# Minibinder mutations against a Cytophagales glycerophosphodiester phosphodiesterase

This site on a Cytophagales glycerophosphodiester phosphodiesterase posed a problem of mixed chemistry. A binder had to cover the rings and nonpolar side chains of target Pro154, Tyr179 and Leu222 while accommodating the charges of Arg82, Asp151 and Lys153.

Target sequence: MKTTSLFLLAFLLAYAGVAQPMNRFRDSQTVDAFFKYRADRKRPLILAHRGGPGSADTENSITTFDKTAKALPDVIIEMDVRLTRDSNYVLLHDPTLDRESDATGSVADKTLTELKAIKLKTLSGKLTDQPIPTFTDVLKWNRNRYMLALDVKPGTDPLLVMAEVEKYKAVHSVFVICYSMAEAQKVRDRYPSLWLAVGVNDMAGLERLEKSPLASGRLIALTPQKLQPVSFYERLHKLGILASVGTYGTGQLDEKPLSEATMGYRDLVKQGGDIITTDRPLEVSGLF

Starting binder: GTTKFTMTKSKYIEVVTKVRDAIKENLMEPDKLDVLKAVIEDAKKTFKSEDLPEDVDKSGFEQVGSYELPGQTLKVYRKQIGPNMVEVIMQM

The two are predicted to dock like this:
């Protein structure tokens, strides 16, 4: 009886999850503390790719974000931001609607009103009643509780997306994934306290980063899944720069059975990875 | 090489999405540059394109991407030439 009652209470508390308080990310100091490099860290930060949907979930959806964030209160939520024909922002990874929804055609050719009628499919292809989220609705849902990684897709400008973020007072709960050092510098010039992510492929890329103004910090290096020399990570960390490793994609760790991939995930962190970007955030988090 | 493409705005968005996805996959496995090259070669087969010298005049183009890769850089330039039409220069 007592043992069963204690187990049931612990199970209910774990199952219910615990949402973060609104406005957790309220200033740059809080964000800097969240991303501070710690040599004694035993657990990586987990970045939920497209929210971390399972086969029965939708990608890039508030329902999936909410489910993942309640299970992992410190999760970073990655999302794909696209511009509509009438200059609104929605979430969708593909430029076309076919794979992720009950509609066809390009997001860039549709108005927000047209997009509101469209429903998302799960990864297994089952239609749901979940809408394509507007970026505004995502910011309102978040209320600065969780860190959001913004992948601003082609057809718009990260600075225009950041103007929307400012409008909803969400600057401290986002960072921007940049596809070049020049793009990152442009965003840094306008938002000097904003954290950014940029690709660093190898030692040569690290050397170029070290010589740039971006070396001053508030940066996440997107690094290869192929292990780099320890000095690669040590030099990033000396600058206060975190290493993020993506494990999604064809033939990558996320597609292997968890038991087969476990040592791969742990080796990434042991070598110097600070953040794992993954399609299976709950399972990966449980390995640490 | 340097190649200029002519395409619709929505097709440009599709192509550059594939390019950026291939760059992210190449970052994760640096020896998979072949995926990026295959995306560009498929675009050459699909859209009107023209091979150009590296020093081509890019007046009127906006540089919209510069991607560091193992041993090279991919630069992407875009110019709007109609309400729904663009020219795109990809230089690698």
């Amino acid at each position: 009886m007592k043992t069963t009652s204690l187990f049931l209470l612990a199970f209910l508390l774990a199952y219910a999850g615990v949402a973060q308080p609104m406005n957790r990310f309220r200033d740059s100091q809080t964000v800097d503390a969240f991303f501070k490099y710690r040599a004694d860290r035993k657990r990586p930060l987990i970045l939920a790719h497209r929210g971390g949907p399972g086969s029965a979930d939708t990608e890039n959806s508030i329902t999936t974000f909410d489910k993942t964030a309640k299970a992992l209160p410190d999760v970073i939520i990655e999302m794909d931001v696209r511009l509509t024909r009438d200059s609104n922002y929605v979430l969708l990874h593909d430029p076309t609607l076919d794979r992720e929804s009950d509609a066809t055609g390009s997001v860039a050719d549709k108005t927000l009103t047209e997009l509101k009628a469209i429903k998302l499919k799960t990864l297994s292809g089952k239609l749901t009643d979940q809408p394509i989220p507007t970026f505004t609705d995502v910011l309102k849902w978040n209320r600065n509780r969780y860190m959001l990684a913004l992948d601003v897709k082609p057809g718009t400008d990260p600075l225009l997306v950041m103007a929307e973020v400012e409008k909803y007072k969400a600057v401290h709960s986002v960072f921007v994934i940049c596809y070049s050092m020049a793009e990152a510098q442009k965003v840094r010039d306008r938002y000097p306290s904003l954290w950014l992510a940029v690709g660093v492929n190898d030692m040569a890329g690290l050397e170029r980063l070290e010589k740039s103004p971006l070396a001053s910090g508030r940066l996440i290096a997107l690094t290869p899944q192929k292990l780099q020399p320890v000095s690669f990570y040590e030099r990033l960390h000396k600058l206060g720069i975190l290493a993020s490793v993506g494990t999604y994609g064809t033939g990558q760790l996320d597609e292997k059975p968890l038991s087969e991939a476990t040592m791969g995930y742990r080796d990434l962190v042991k070598q110097g990875g600070d953040i794992i970007t993954t399609d299976r955030p709950l399972e990966v988090s449980g390995l640490f | 090489g340097t190649t200029k493409f002519t395409m619709t705005k929505s097709k440009y968005i599709e192509v550059v999405t594939k390019v950026r996805d291939a760059i992210k996959e190449n970052l994760m496995e640096p020896d998979k540059l072949d995926v990026l090259k295959a995306v560009i070669e498929d675009a050459k087969k699909t859209f009107k394109s023209e091979d150009l010298p590296e020093d081509v005049d890019k007046s009127g183009f906006e540089q919209v991407g510069s991607y560091e890769l193992p041993g090279q850089t991919l630069k992407v330039y875009r110019k709007q030439i109609g309400p729904n039409m663009v020219e795109v220069i990809m230089q690698m």

All structures and binding outcomes here came from computation, not experiment. Each trial mutated the reference, meaning the best binder up to that point.

## Trial 1: Arg20 to Ala, Tyr67 to Phe

With Arg20 to Ala and Tyr67 to Phe, predicted binding was far weaker. Binder Arg20 had formed a salt bridge with target Asp151 and a hydrogen bond to the Val152 backbone, and both original residues had rested against target Tyr179. The variant could not be placed reliably, so blaming the lost arginine was only an inference.

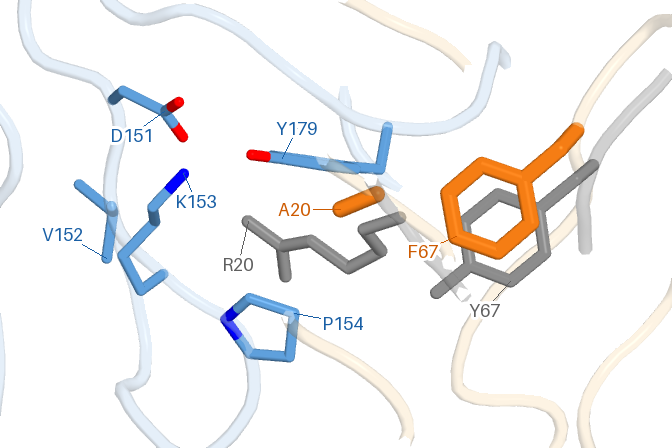
Arg20 to Ala and Tyr67 to Phe, with old side chains gray, new ones orange, and target residues including Asp151 and Tyr179 blue. The close-ups each come from a single predicted structure, whose polar contacts are dashed; some don't hold up in repeat predictions, and the text doesn't count them.

## Trial 2: Arg20 to His, Leu27 to Tyr

Arg20 to His and Leu27 to Tyr, both in the binder's helix, left computed binding about level. Histidine lost the polar bonds but still covered target Pro154 and Tyr179, while tyrosine traded target Leu222 for Gly199. The effects may have been small or offsetting.

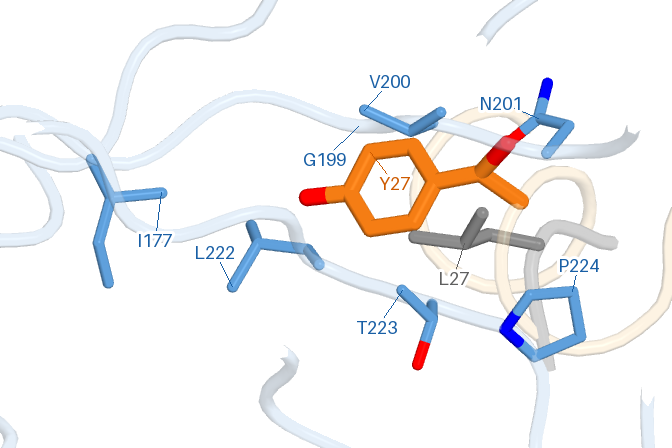
Leu27 to Tyr beside target Gly199, Asn201 and Leu222.

## Trial 3: Ser10 to Ala, Leu69 to Val

Ser10 to Ala with Leu69 to Val made little difference to the prediction. Either residue at helix position 10 only grazed target Ser106 and Asp109, and the valine, on the third strand, just reached target Asn201. Both positions appeared peripheral.

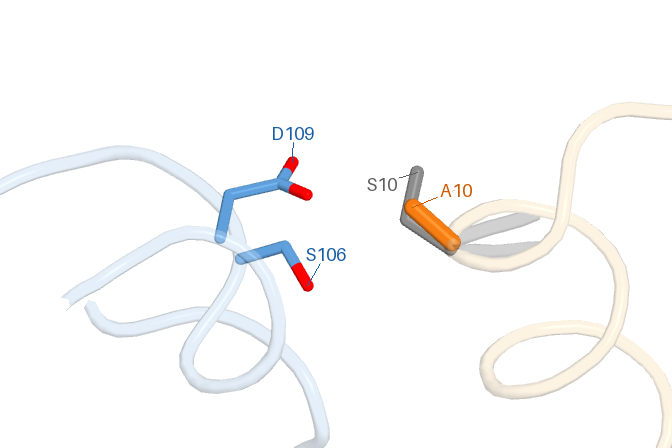
Ser10 to Ala near target Ser106 and Asp109.

## Trial 4: Leu27 to Trp, Ser66 to Asp

Leu27 to Trp and Ser66 to Asp came out ahead in the prediction and entered the reference. The broad indole kept target Leu222 and exchanged Asn201 for Ile177, Tyr179 and Gly199. Hydrogen bonds appeared between the binder's Asp66 backbone and target Ser180, and between binder Asn26 and target Asn201. Fuller nonpolar packing plausibly helped, although neither mutation was tested alone.

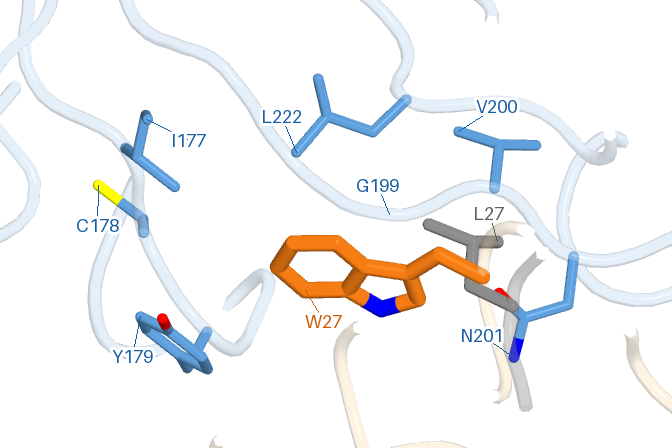
Leu27 to Trp among target Ile177, Tyr179, Gly199 and Leu222.

## Trial 5: Asp21 to Tyr

Computed binding went down sharply with Asp21 to Tyr. This helix position kept its hydrogen bond to target His93 and added packing there, while binder Trp27 shifted from target Ile177 to Asn201. Replacing a small acid with a bulky neutral ring near target Lys153 may have been costly.

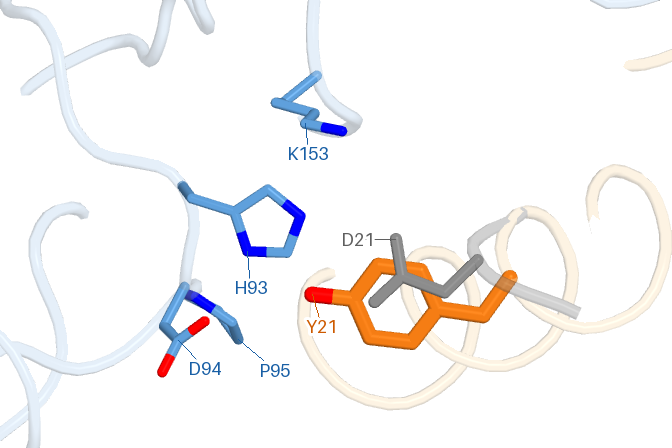
Asp21 to Tyr beside target His93 and Lys153.

## Trial 6: Ser10 to Ala

On its own, Ser10 to Ala left predicted binding essentially unchanged. The faint contacts with target Ser106 and Asp109 persisted, suggesting that the hydroxyl contributed little.

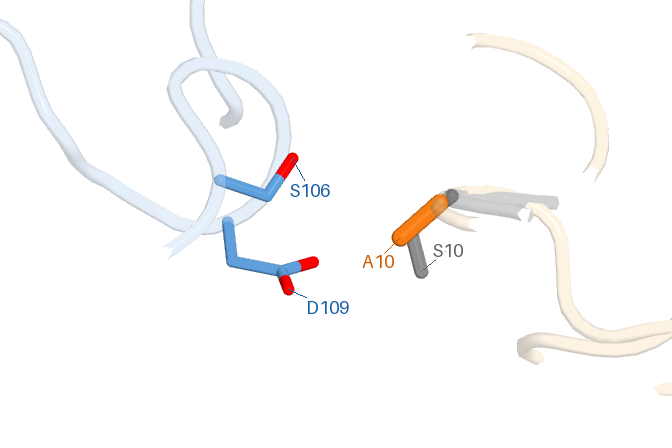
Ser10 to Ala with target Ser106 and Asp109.

## Trial 7: Arg20 to His, Glu29 to Asp

The modelled interface improved with Arg20 to His and Glu29 to Asp, and both were carried forward. Histidine stayed against target Pro154 and Tyr179 without the Asp151 salt bridge, and the shorter loop acid let go of target Gln252. Binder Glu68 left target Arg208 to lie against Ser180 and Met181, bonding to the latter's backbone. That rearrangement may have helped, but His20 had also appeared in a neutral pair and could not take sole credit.

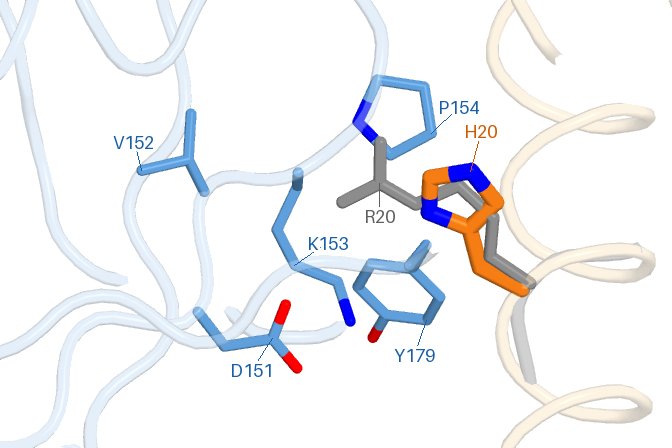
Arg20 to His near target Asp151, Pro154 and Tyr179.

## Trial 8: His20 to Val, Asp66 to His

His20 to Val and Asp66 to His came out far behind in the prediction. Valine reached target Tyr179 but not Pro154, while His66 preserved the backbone bond to target Ser180. Binder Ile23 lost target Tyr179, and binder Glu68 lost part of its hold. A short, branched residue may have suited the helix poorly, though removing the charge at 66 could also have mattered.

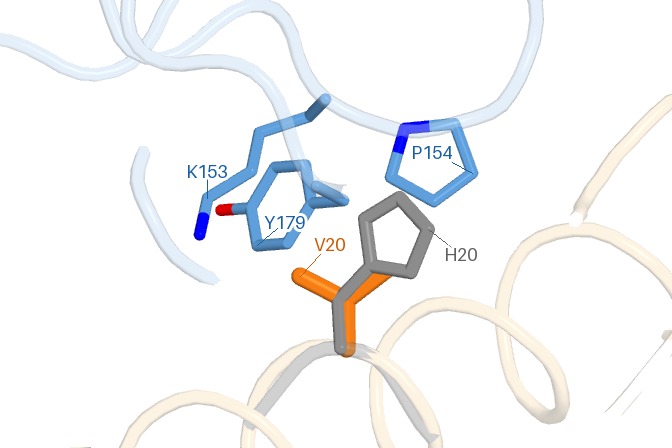
His20 to Val beside target Pro154 and Tyr179.

## Trial 9: Ser10 to Asn, Met28 to Trp

The pairing of Ser10 to Asn and Met28 to Trp was computed to be unfavorable. Asparagine gained a hydrogen bond to target Asp109. Methionine had fitted against target Gly246 and Tyr248, with a backbone bond to Gln225, whereas tryptophan lay against Leu222 and Thr223. The rigid ring perhaps could not follow the flexible chain it replaced.

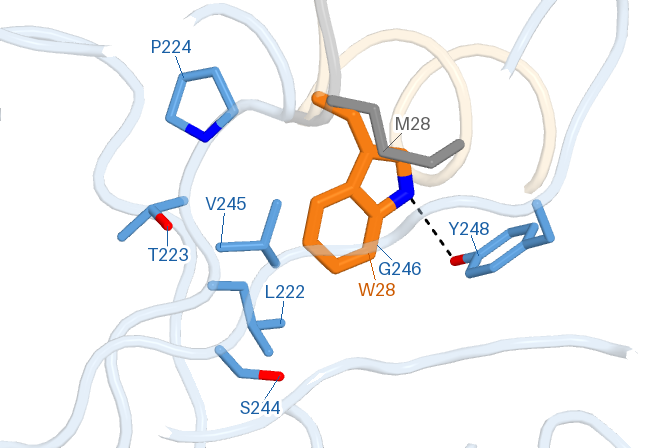
Met28 to Trp among target Leu222, Thr223, Gly246 and Tyr248.

## Trial 10: Asn26 to Ile

Predicted binding was stronger after Asn26 to Ile, which joined the reference. Isoleucine gave up a hydrogen bond to target Asn201, but binder Pro30 and the Glu68 backbone engaged that residue instead. Removing the amide from the helix may have freed target Asn201 for better partners.

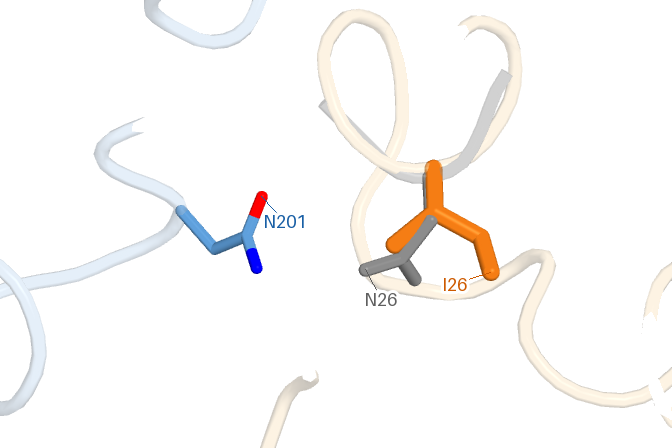
Asn26 to Ile next to target Asn201.

## Trial 11: Glu25 to Leu, Asp29 to His

Glu25 to Leu and Asp29 to His roughly tied with the reference in the prediction and were not kept. Histidine met target Gln225 and hydrogen-bonded to Gln252, while leucine found no lasting partner. Binder Lys32 lost its bond to the target Thr250 backbone, possibly cancelling the gain.

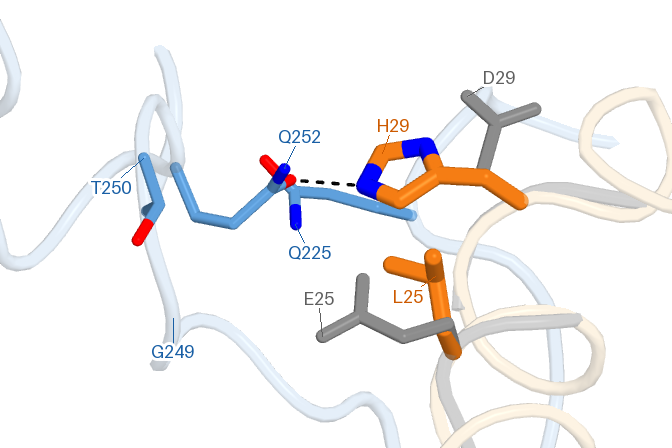
Asp29 to His and Glu25 to Leu near target Gln225, Thr250 and Gln252.

## Trial 12: Thr17 to Glu, Pro30 to Ser

With Thr17 to Glu and Pro30 to Ser, the modelled interface deteriorated. Glutamate turned a hydrogen bond with target Arg82 into a salt bridge, but serine surrendered most of the loop's packing against target Asn201 and Pro224. Binder Asp21 also lost its bond to target His93. Such losses apparently outweighed the new charge pair.

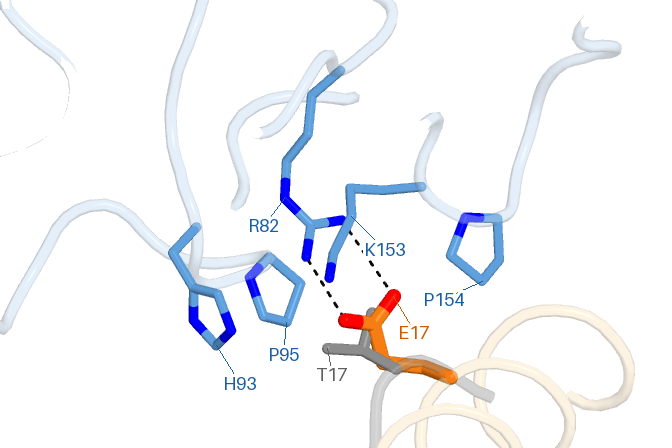
Thr17 to Glu beside target Arg82, Pro95 and Pro154.

## Trial 13: Glu14 to Lys, Glu25 to Asn

Computed binding held steady with Glu14 to Lys and Glu25 to Asn, so the reference stood. Lysine leaned on target Pro95 as glutamate had, suggesting that packing mattered more there than charge. Asparagine lost only glancing contacts with target Gly249 and Thr250.

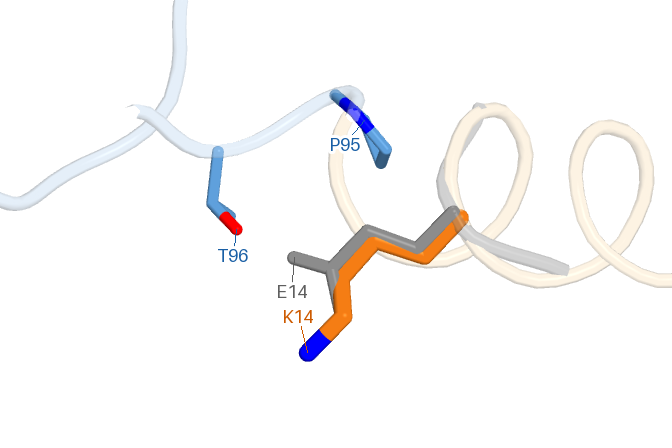
Glu14 to Lys near target Pro95 and Thr96.

## Trial 14: Glu25 to Pro

Glu25 to Pro made predicted binding much weaker. Like the tolerated leucine and asparagine, proline had no stable target contact, which pointed to distortion of the helix. Farther along it, binder Ile13 and Glu14 lost their packing against target Pro154, Gly155 and Pro95. New hydrogen bonds from binder His20 did not compensate.

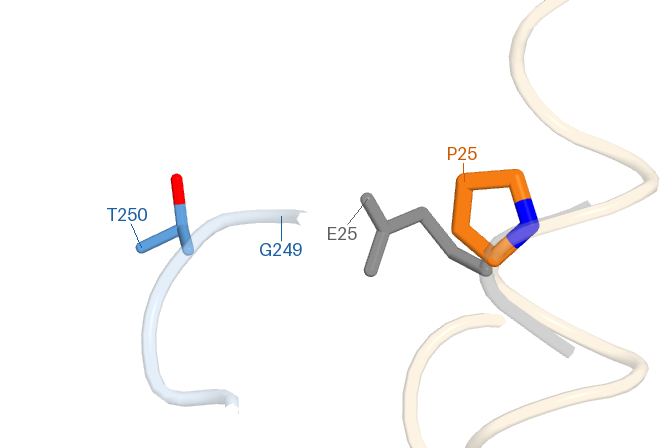
Glu25 to Pro near target Gly249 and Thr250.

## Trial 15: Trp27 to Ile, Pro30 to Trp

Together, Trp27 to Ile and Pro30 to Trp were computed to be highly unfavorable. Isoleucine gained a backbone bond to target Asn201 but no longer reached Ile177 or Tyr179, and the new loop tryptophan lacked proline's contact with target Pro224. Either loss of packing could have contributed.

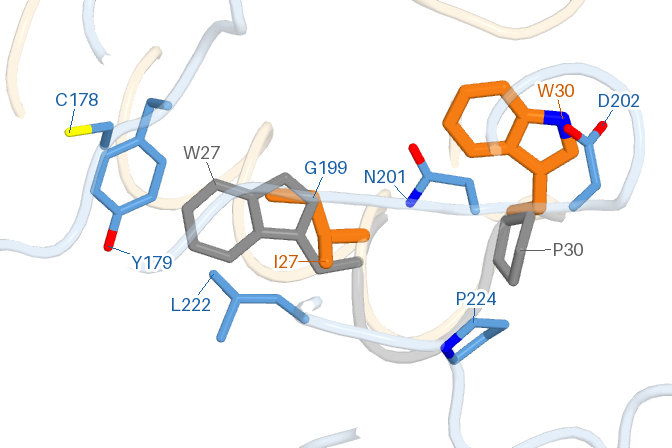
Trp27 to Ile and Pro30 to Trp among target Tyr179, Asn201, Leu222 and Pro224.

## Arg20 to His, Asn26 to Ile, Leu27 to Trp, Glu29 to Asp and Ser66 to Asp combined

The best design carried the mutations of trials 4, 7 and 10 and came out far ahead of the start in the prediction.

Final binder: GTTKFTMTKSKYIEVVTKVHDAIKEIWMDPDKLDVLKAVIEDAKKTFKSEDLPEDVDKSGFEQVGDYELPGQTLKVYRKQIGPNMVEVIMQM

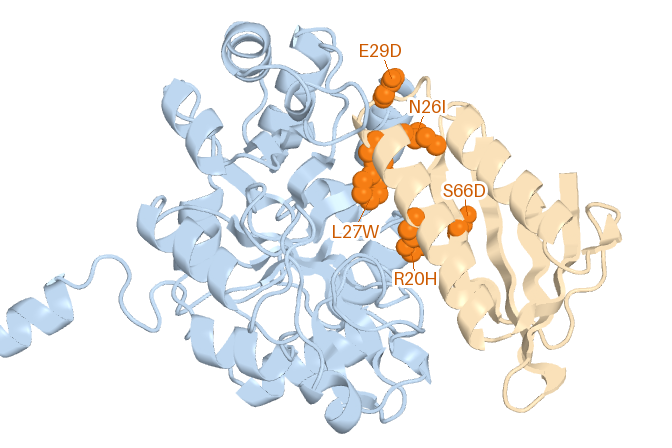
The final complex, with the target pale blue, the binder pale orange and the mutated side chains as orange spheres.

The predictions favored a helix with broad packing around target Tyr179. That meant a large aromatic at binder position 27, flexible methionine at 28, and a residue at 20, histidine or arginine, that also reached target Pro154. Isoleucine was preferred to asparagine at 26. Binder Ile13, Val16, Ile23, Pro30, Tyr67 and Glu68 extended the packing, while Thr17 and Asp21 supplied hydrogen bonds and Lys24 paired with target Glu78 and Asp151.

Binder positions 10, 14, 25 and 29 tolerated some variation, and added polar bonds did not reliably raise computed binding. The clearest things to avoid were proline at 25 and tyrosine at 21. On the less direct evidence of paired mutations, the predictions also disfavored small residues at 20, isoleucine at 27, tryptophan at 28 and replacing Pro30.